# Fitting an antibody to the helical face of an Aha1-like protein

The target is an Activator of Hsp90 ATPase homologue 1/2-like C-terminal domain-containing protein from the Terrabacteria group, and the binder is an antibody Fv.

Target sequence: MPTGLTQDAGWEIGVSRTIHRPPQAVWEFITGPEGVALWLGVEGPLPTEKGAPYRTAAGTGGEIRSFRPGDRVRLTHGTSTVQVTVTPGSSEDRAVLRFHQERLASAEEREERRTHWKGVLDRVVAELA

Starting heavy and light chains: VH: QVQLQESGPGLVKPSETLSLTCTVSGFSINVYTMHWVRQAPGKGLEWLGVIYTPENIFYNTPFTSRLTISVDTSKNQFSLKLSSVTAADTAVYYCARIASMARYHWGQGTLVTVSS VL: EIVLTQSPDFQSVTPKEKVTITCRASQSVYNGLHWYQQKPDQSPKLLIKHISTLVSGIPSRFSGSGSGTDFTLTINSLEAEDAATYYCQQSYIPKMTFGQGTKLEIK

Here is the predicted structure of the unmutated complex.
């Protein structure tokens, strides 16, 4: 796993966790109103059309870059890009949830984002337990 | 064992800021979503807000201009500040974990009276 | 905002009777509907989660039912200790709401 190495992005970070729920249940949570409020800070449903704008309650803006139901969503977030994926785990009642953020400005921001996304994952695990 | 304990002044003067702290033991507040709920004497439960992360905080609409919820992870505390209080803000204030229902707990509550 | 409306607001009841309390949501809350009991000077206590799942340690005389927007809490044989105020609560959206409460008193 290359640290700080990318072909087309600056600083980046990815964190993941196995969730003890089926992939569809994890996907439905992460794209539903409660999940989107938790990980993105948006009230209401996440837009799904490419180019659709969104804005967080904290004022950060972005737009949807791609949306693949049951699989992944990619969106801009300020000057960065966030990708969320849900993939099958080792059994039908397991899934891997991953948050990835790229185009970060510095190594310091990358480490702050690592802490942020690990905290998000911890809370998602608690919510789906 | 898990405990949530609200603390703060029992009496606050009108127009001042009500400040409460919820001290948590038995788990880390970095892991759990935390809520504030209040109940005026003889009235029902009123949800005030939730903190999912330090970046993702939601407030009940009437309170968006006066209410701040925050967390101090080093002290395992989460806090509420309500500015410009009036007699209508007299209530028992609860901190609670309500999300998912898998791990559910309310604090004992603390009465705050707003009076001259 | 999702408004929860309970009925009745108040009911005076006799021990051993069957009691029903209803909760209507202004829009579907799916299975995100829960019931609490609150006795005087106490914190709310969760009785039933996800419409009908009885919380561990809660007596079997309590039950919940319903779907979509219409939900019911039932106490099949009321006991004196069940005198309390009961609330429904939705967790379907982040801005959660409670019903206005139903107070049960013993005749």
């Amino acid at each position: 796993m290359p640290t700080g190495l990318t072909q087309d992005a600056g600083w980046e970070i990815g964190v993941s966790r196995t969730i003890h729920r089926p992939p569809q249940a994890v996907w439905e949570f992460i794209t539903g109103p409660e999940g989107v409020a938790l990980w993105l800070g948006v009230e209401g449903p996440l837009p799904t059309e490419k180019g659709a704008p969104y804005r967080t309650a904290a004022g950060t803006g972005g737009e949807i870059r791609s949306f693949r139901p049951g699989d992944r969503v990619r969106l801009t977030h300020g000057t960065s890009t966030v990708q969320v994926t849900v993939t099958p785990g080792s059994s039908e009642d397991r899934a891997v949830l991953r948050f990835h953020q790229e185009r970060l400005a510095s190594a310091e921001e990358r480490e702050e984002r690592r802490t942020h996304w690990k905290g998000v994952l911890d809370r998602v695990v608690a919510e789906l337990a | 064992q898990v405990q949530l304990q609200e603390s703060g002044p029992g009496l606050v003067k009108p127009s001042e800021t009500l400040s409460l702290t919820c001290t948590v033991s038995g788990f880390s507040i970095n892991v759990y979503t935390m809520h504030w709920v209040r109940q005026a004497p003889g009235k029902g439960l009123e949800w005030l807000g939730v903190i999912y992360t330090p970046e993702n905080i939601f407030y009940n609409t009437p309170f968006t201009s006066r209410l701040t919820i925050s967390v101090d992870t080093s002290k395992n505390q989460f806090s509420l500040k309500l500015s410009s209080v009036t007699a209508a803000d007299t209530a028992v204030y609860y901190c609670a974990r309500i999300a998912s229902m898998a791990r559910y707990h309310w604090g004992q509550g603390t009465l705050v009276t707003v009076s001259s | 905002e999702i408004v929860l409306t309970q009925s009745p607001d108040f009911q005076s009841v006799t021990p051993k009777e069957k009691v029903t309390i209803t909760c209507r949501a202004s829009q579907s809350v799916y299975n995100g509907l829960h019931w609490y009991q609150q006795k005087p000077d106490q914190s709310p206590k969760l009785l039933i989660k996800h419409i009908s799942t009885l919380v561990s340690g809660i007596p079997s005389r309590f039950s919940g039912s319903g779907s979509g927007t219409d939900f019911t809490l039932t106490i099949n044989s009321l006991e004196a200790e069940d005198a309390a105020t009961y609330y429904c609560q939705q967790s379907y959206i982040p801005k959660m709401t409670f019903g206005q409460g139903t107070k049960l008193e013993i005749k």

The site is mostly helical. One side runs from target Pro33 through Ala37 and Leu38 into a loop at Gly41 to Glu43. The other is rich in charged residues, including Glu112, Arg113, Asp122, Arg123 and Glu127. At the start, heavy CDR-H2 spans both sides, CDR-H1 meets Arg123, CDR-H3 reaches Glu127, and light CDR-L3 rests on Ala37.

Antibody residues are always labelled heavy or light and are numbered sequentially along each chain; unlabelled residues belong to the target. Each design is compared with the reference, the best design so far. All structures and effects on binding are a prediction model's presumably sensible guesses, and none has been measured.

## CDR-H2 and its neighbours

The first design combines heavy E55T with light P94K and ranks far lower than the start. In the reference, heavy Glu55 forms a salt bridge with Arg113 and leans on His116, while light Pro94 sits against Ala37. Threonine cannot keep that bridge, and lysine brings charge to a nonpolar contact. The variant has no reliable bound structure, so either could be responsible.

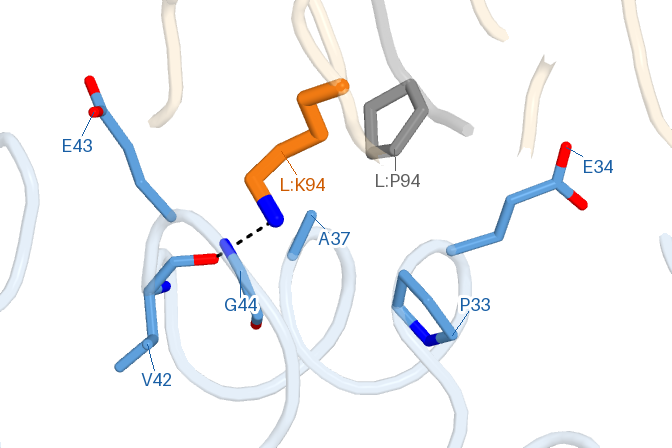
Light P94K near target Pro33, Glu34, Ala37 and Glu43, with the old side chain gray, the new one orange and target residues blue. Throughout, dashed lines are the polar contacts of just the one model drawn; the description keeps to bonds found in a majority of the models.

Heavy F58V with heavy A99D is predicted to be very harmful. Heavy Phe58 covers Ala37, Gly41, Val42 and Glu43, a surface probably too broad for valine. In CDR-H3, heavy Ala99 only grazes Glu127, which might repel an aspartate. The model cannot place this variant with confidence, and the two effects remain entangled.

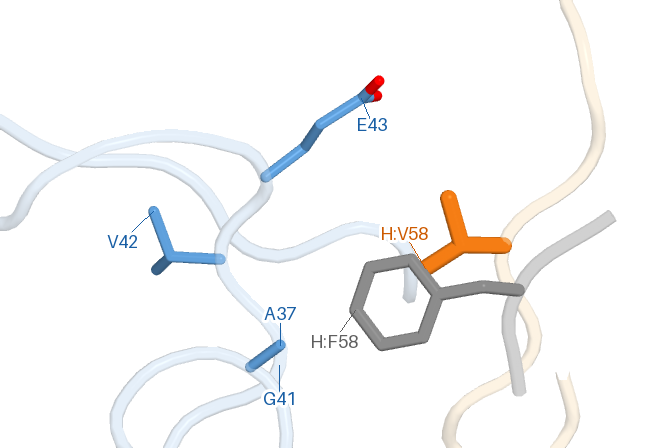
Heavy F58V beside target Ala37, Gly41, Val42 and Glu43.

Pairing heavy N30Q with heavy Y52V is computed to be unfavorable. Both original residues hydrogen bond to Arg123 through their backbones, and heavy Tyr52 also lies against Ala37 and Leu38. Losing the ring's packing is a plausible cost, though the new arrangement is uncertain.

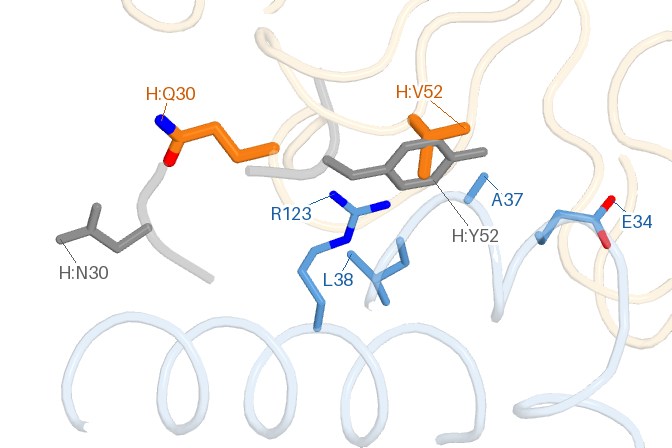
Heavy Y52V and N30Q with target Glu34, Ala37, Leu38 and Arg123.

Heavy E55S alone is predicted to diminish binding sharply. Serine removes a negative charge from the vicinity of Glu112, but also gives up the salt bridge to Arg113, and no dependable pose emerges. The glutamate's attraction and reach seem to outweigh the nearby repulsion.

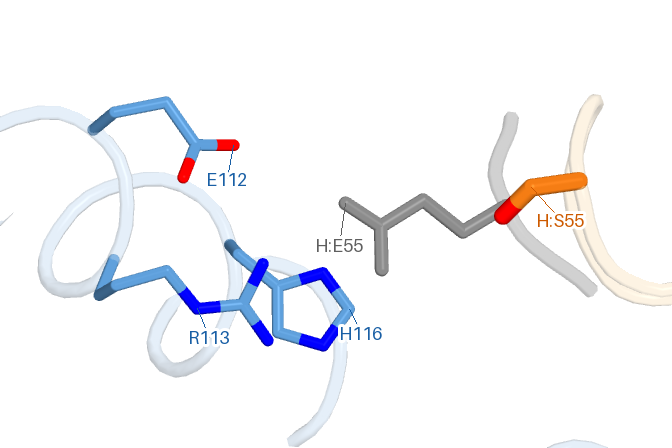
Heavy E55S facing target Glu112, Arg113 and His116.

With heavy N56G and light Y92R, the modelled interface deteriorates badly. Heavy Asn56 hydrogen bonds to the backbone of Leu38 and nestles against Gly41, whereas light Tyr92 just brushes Pro33. Glycine removes the bonding amide and may loosen CDR-H2, but with the complex unsettled, the arginine cannot be excused.

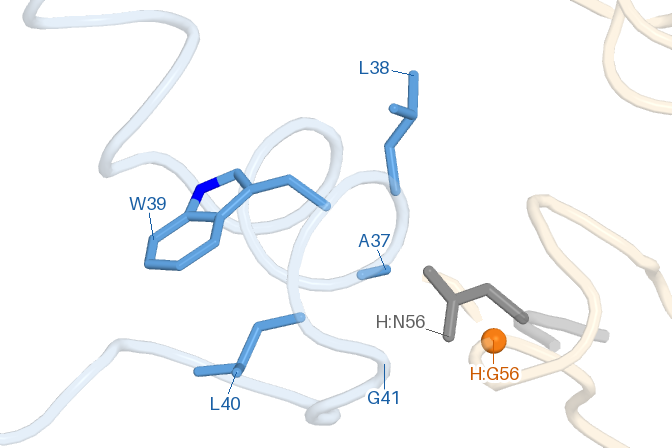
Heavy N56G along the target stretch from Ala37 to Gly41.

## CDR-H1 beside Arg123

Heavy N30D ranks lower than the reference, which is still the start. An aspartate near Arg123 sounds attractive, but heavy Asn30 bonds to that arginine through its backbone, so a new charge is not assured of a salt bridge. The variant's placement is doubtful, and the contacts leave the loss unexplained.

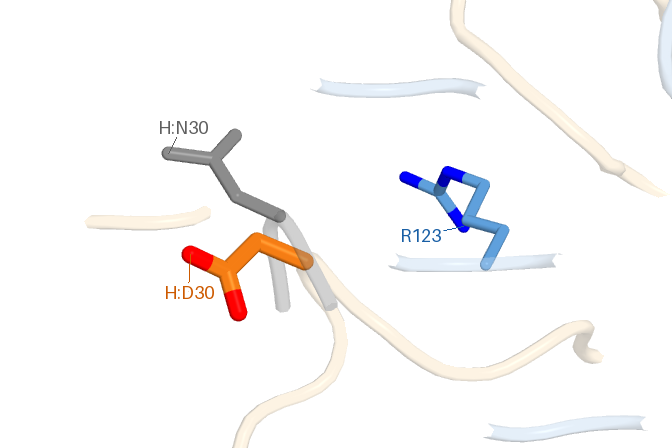
Heavy N30D next to target Arg123.

Heavy V31S with heavy Y32F is predicted to be helpful, and this design becomes the reference. Heavy Ser31 skims Asp122, Arg123 and Ala126, as the valine does. Heavy Phe32 lacks the tyrosine's backbone bond to Arg123 and its contact with Ala126, and heavy Glu55 comes away from His116. These losses do not explain a gain, although serine may suit the charged surroundings better.

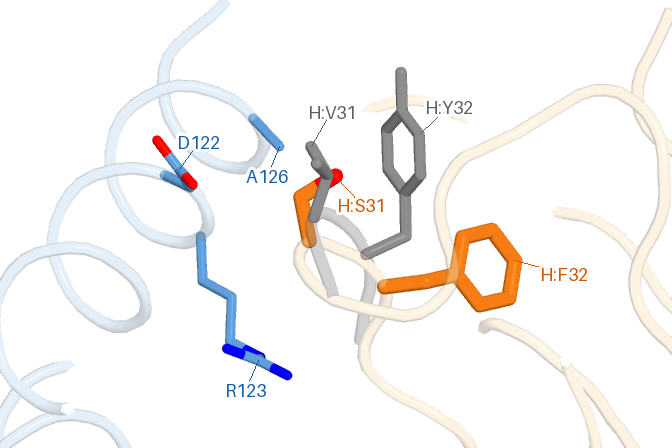
Heavy V31S and Y32F with target Asp122, Arg123 and Ala126.

## Charged positions in CDR-H2 and CDR-H3

Heavy F32L plus heavy E55R is computed to be strongly unfavorable. Heavy Phe32 has only a glancing contact with Arg123, but heavy Glu55 still pairs with Arg113. The charge reversal is the likelier culprit, since it would set arginine against arginine, though no trustworthy structure confirms this.

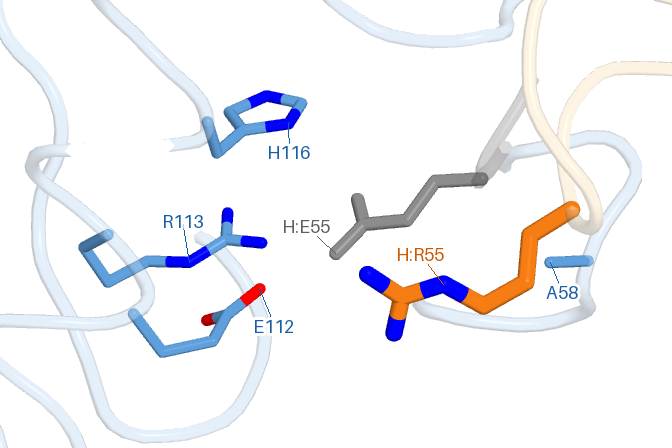
Heavy E55R among target Ala58, Glu112, Arg113 and His116.

The design carrying heavy R97Q and light P94M ranks much lower. Heavy Arg97 hardly reaches Ala126 but may support the base of CDR-H3, and the rigid ring of light Pro94 may hold CDR-L3 against Ala37. The model finds no convincing fit, and either loop could be at fault.

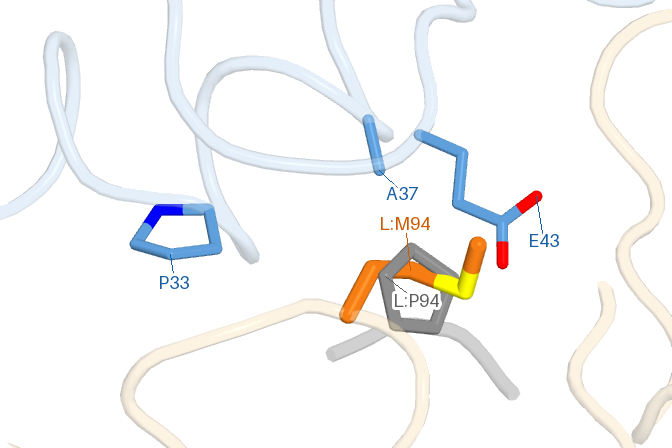
Light P94M near target Pro33, Ala37 and Glu43.

Heavy R103F is predicted to boost binding and is carried forward. Neither side chain touches the target consistently. Elsewhere, heavy Ser31 gains a hydrogen bond to Asp122, and heavy Tyr52 now bonds to and rests on Glu34. Heavy Ser100 loses a hydrogen bond to Glu127, and heavy Met101 leaves Leu128. The benefit is presumably indirect, through a change in how the loops sit.

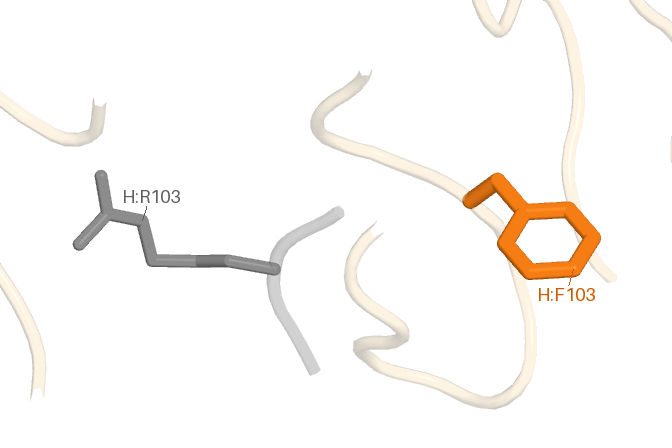
Heavy R103F, with the old binder laid onto the new pose and no target residue close enough to draw.

## CDR-H2 against the Gly41 loop

Heavy F58E makes the modelled interface deteriorate severely. It trades the ring lying across Ala37 and the Gly41 loop for a carboxylate, and the pose becomes unreliable. A negative charge probably fits poorly on this largely nonpolar patch, especially beside Glu43.

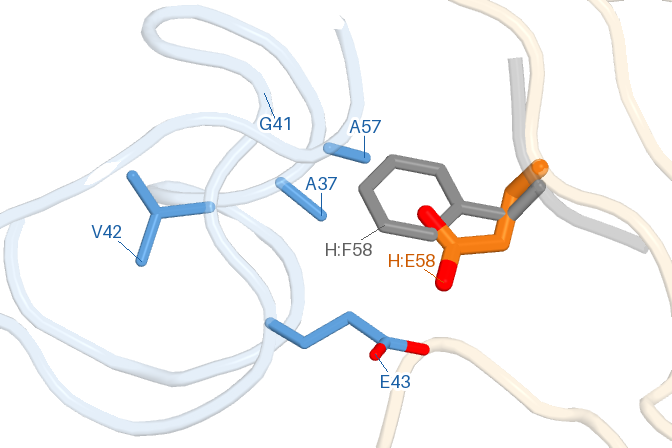
Heavy F58E laid onto the earlier design's pose, with target Ala37, Gly41, Val42, Glu43 and Ala57.

Heavy N30L together with heavy F58N is predicted to be very harmful. Leucine could in principle keep the backbone bond to Arg123, while asparagine cannot cover the phenylalanine's patch. The new contacts are uncertain and neither substitution is isolated, but the result agrees with the other replacements of heavy Phe58.

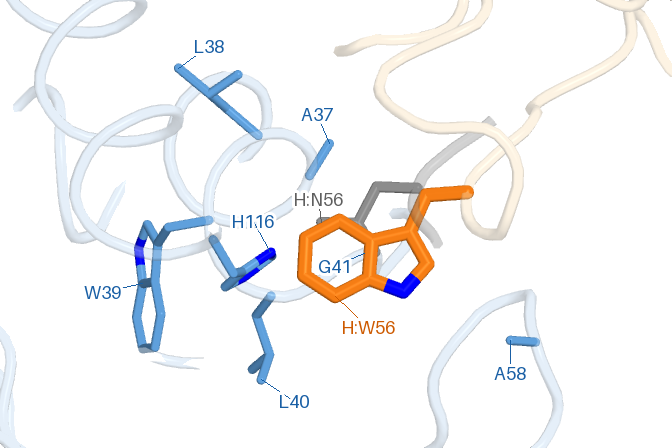
Heavy N56W near target Leu38, Trp39, Gly41 and His116.



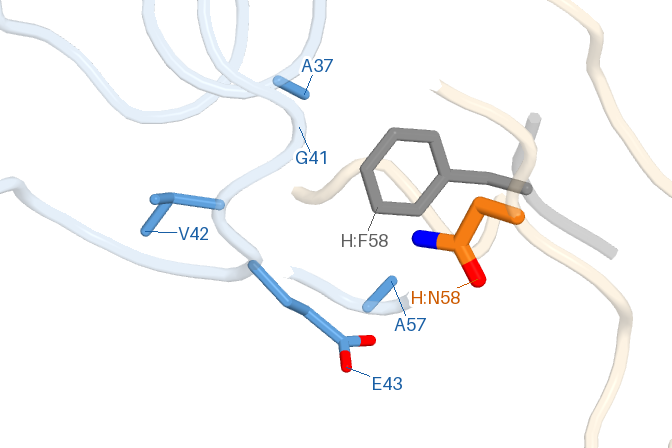
Heavy F58N beside target Ala37, Gly41, Val42, Glu43 and Ala57.

Heavy N56W, tested just before that pair, ranks far below the same reference. Tryptophan replaces the small amide that bonds to the Leu38 backbone beside Gly41, and no clear binding mode results. Its bulky ring probably cannot reproduce that close polar fit.

Heavy N56Q is computed to be highly unfavorable. Glutamine keeps the amide and adds only one methylene, yet the antibody no longer settles convincingly on the target. Taken with glycine and tryptophan, this suggests that the bond to the Leu38 backbone depends on length as well as chemistry.

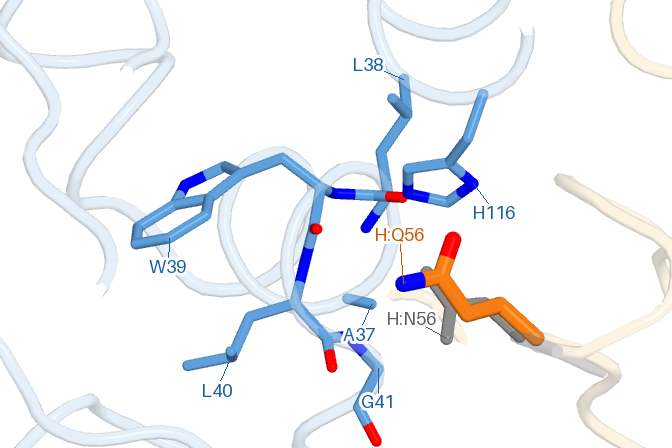
Heavy N56Q with target Ala37 to Gly41 and His116.

## Around Glu34, Arg123 and Glu127

Light M96K is predicted to boost binding greatly and joins the reference. The methionine in CDR-L3 scarcely meets Glu34, whereas lysine, similarly long but positively charged, forms a salt bridge with it. Heavy Thr53 also gains contact with Arg123, and heavy Met101 makes a backbone-to-backbone hydrogen bond with Glu127. These gains apparently outweigh a lost salt bridge between light Lys95 and Glu43.

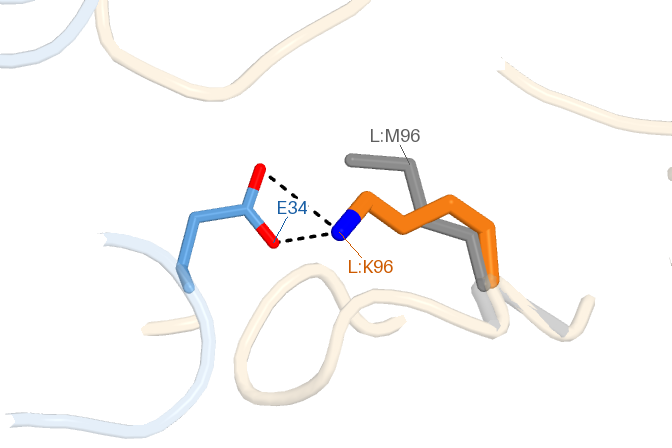
Light M96K facing target Glu34.

Heavy T53Y ranks far lower. Heavy Thr53, in CDR-H2, fits against His116 and Arg123. Tyrosine stays on Arg123 and adds a backbone bond to it, but gives up His116. Meanwhile heavy Tyr52 loses its backbone bond to Arg123 and heavy Glu55 its bridge to Arg113, although light Pro94 gains contact with Glu34. The larger ring seems to displace its neighbours.

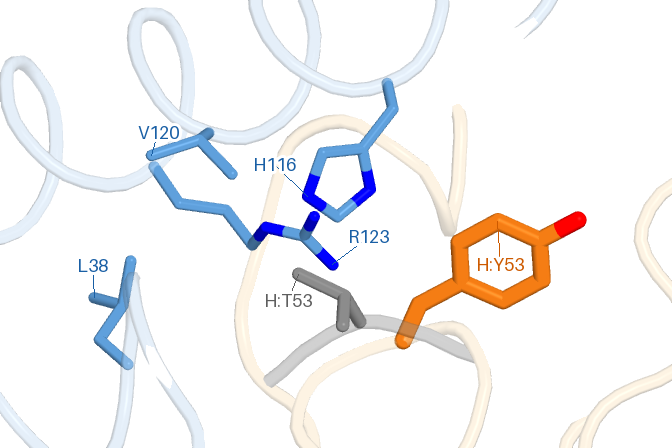
Heavy T53Y among target Leu38, His116, Val120 and Arg123.

With heavy I98S and light G32L, the modelled interface improves, and both are kept. Heavy Ile98 merely rests against Glu127, while serine offers it a hydrogen bond. Heavy Thr33 gains one too, and the backbone of heavy Met101 now bonds to the glutamate's side chain instead of its backbone. Light position 32, in CDR-L1, makes no lasting contact before or after. Serine is the more obvious explanation, but leucine may contribute indirectly.

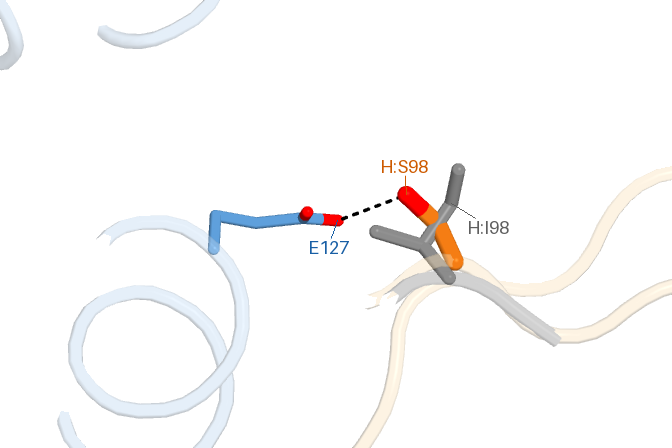
Heavy I98S next to target Glu127.

## The whole interface

This last design is the best overall, ranking far above the start with a confidently predicted interface. It carries heavy V31S, Y32F, I98S and R103F, plus light G32L and M96K.

Final sequences: VH: QVQLQESGPGLVKPSETLSLTCTVSGFSINSFTMHWVRQAPGKGLEWLGVIYTPENIFYNTPFTSRLTISVDTSKNQFSLKLSSVTAADTAVYYCARSASMAFYHWGQGTLVTVSS VL: EIVLTQSPDFQSVTPKEKVTITCRASQSVYNLLHWYQQKPDQSPKLLIKHISTLVSGIPSRFSGSGSGTDFTLTINSLEAEDAATYYCQQSYIPKKTFGQGTKLEIK

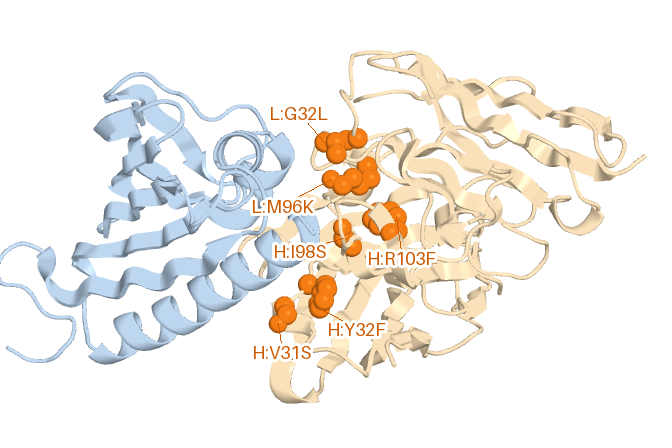
The final complex, with the target pale blue, the binder pale orange and side chains that differ from the start as orange spheres.

The predictions favor a closely fitted CDR-H2. That means aromatic rings at heavy 52 and 58 for the surface around Ala37, a compact threonine at heavy 53, an acid at heavy 55 for Arg113, and asparagine at heavy 56 for the Leu38 backbone.

Around that core, they favor polar partners for the target's acids: lysine at light 96 for Glu34 and, less certainly, serines at heavy 31 and 98 for Asp122 and Glu127. Heavy Asn30 is best left beside Arg123, and probably light Pro94 against Pro33 and Ala37. Away from direct contact, phenylalanine is preferred to arginine at heavy 103. The changes to avoid are removing the acid at heavy 55, resizing heavy 56, adding bulk at heavy 53, and making heavy 58 small or polar.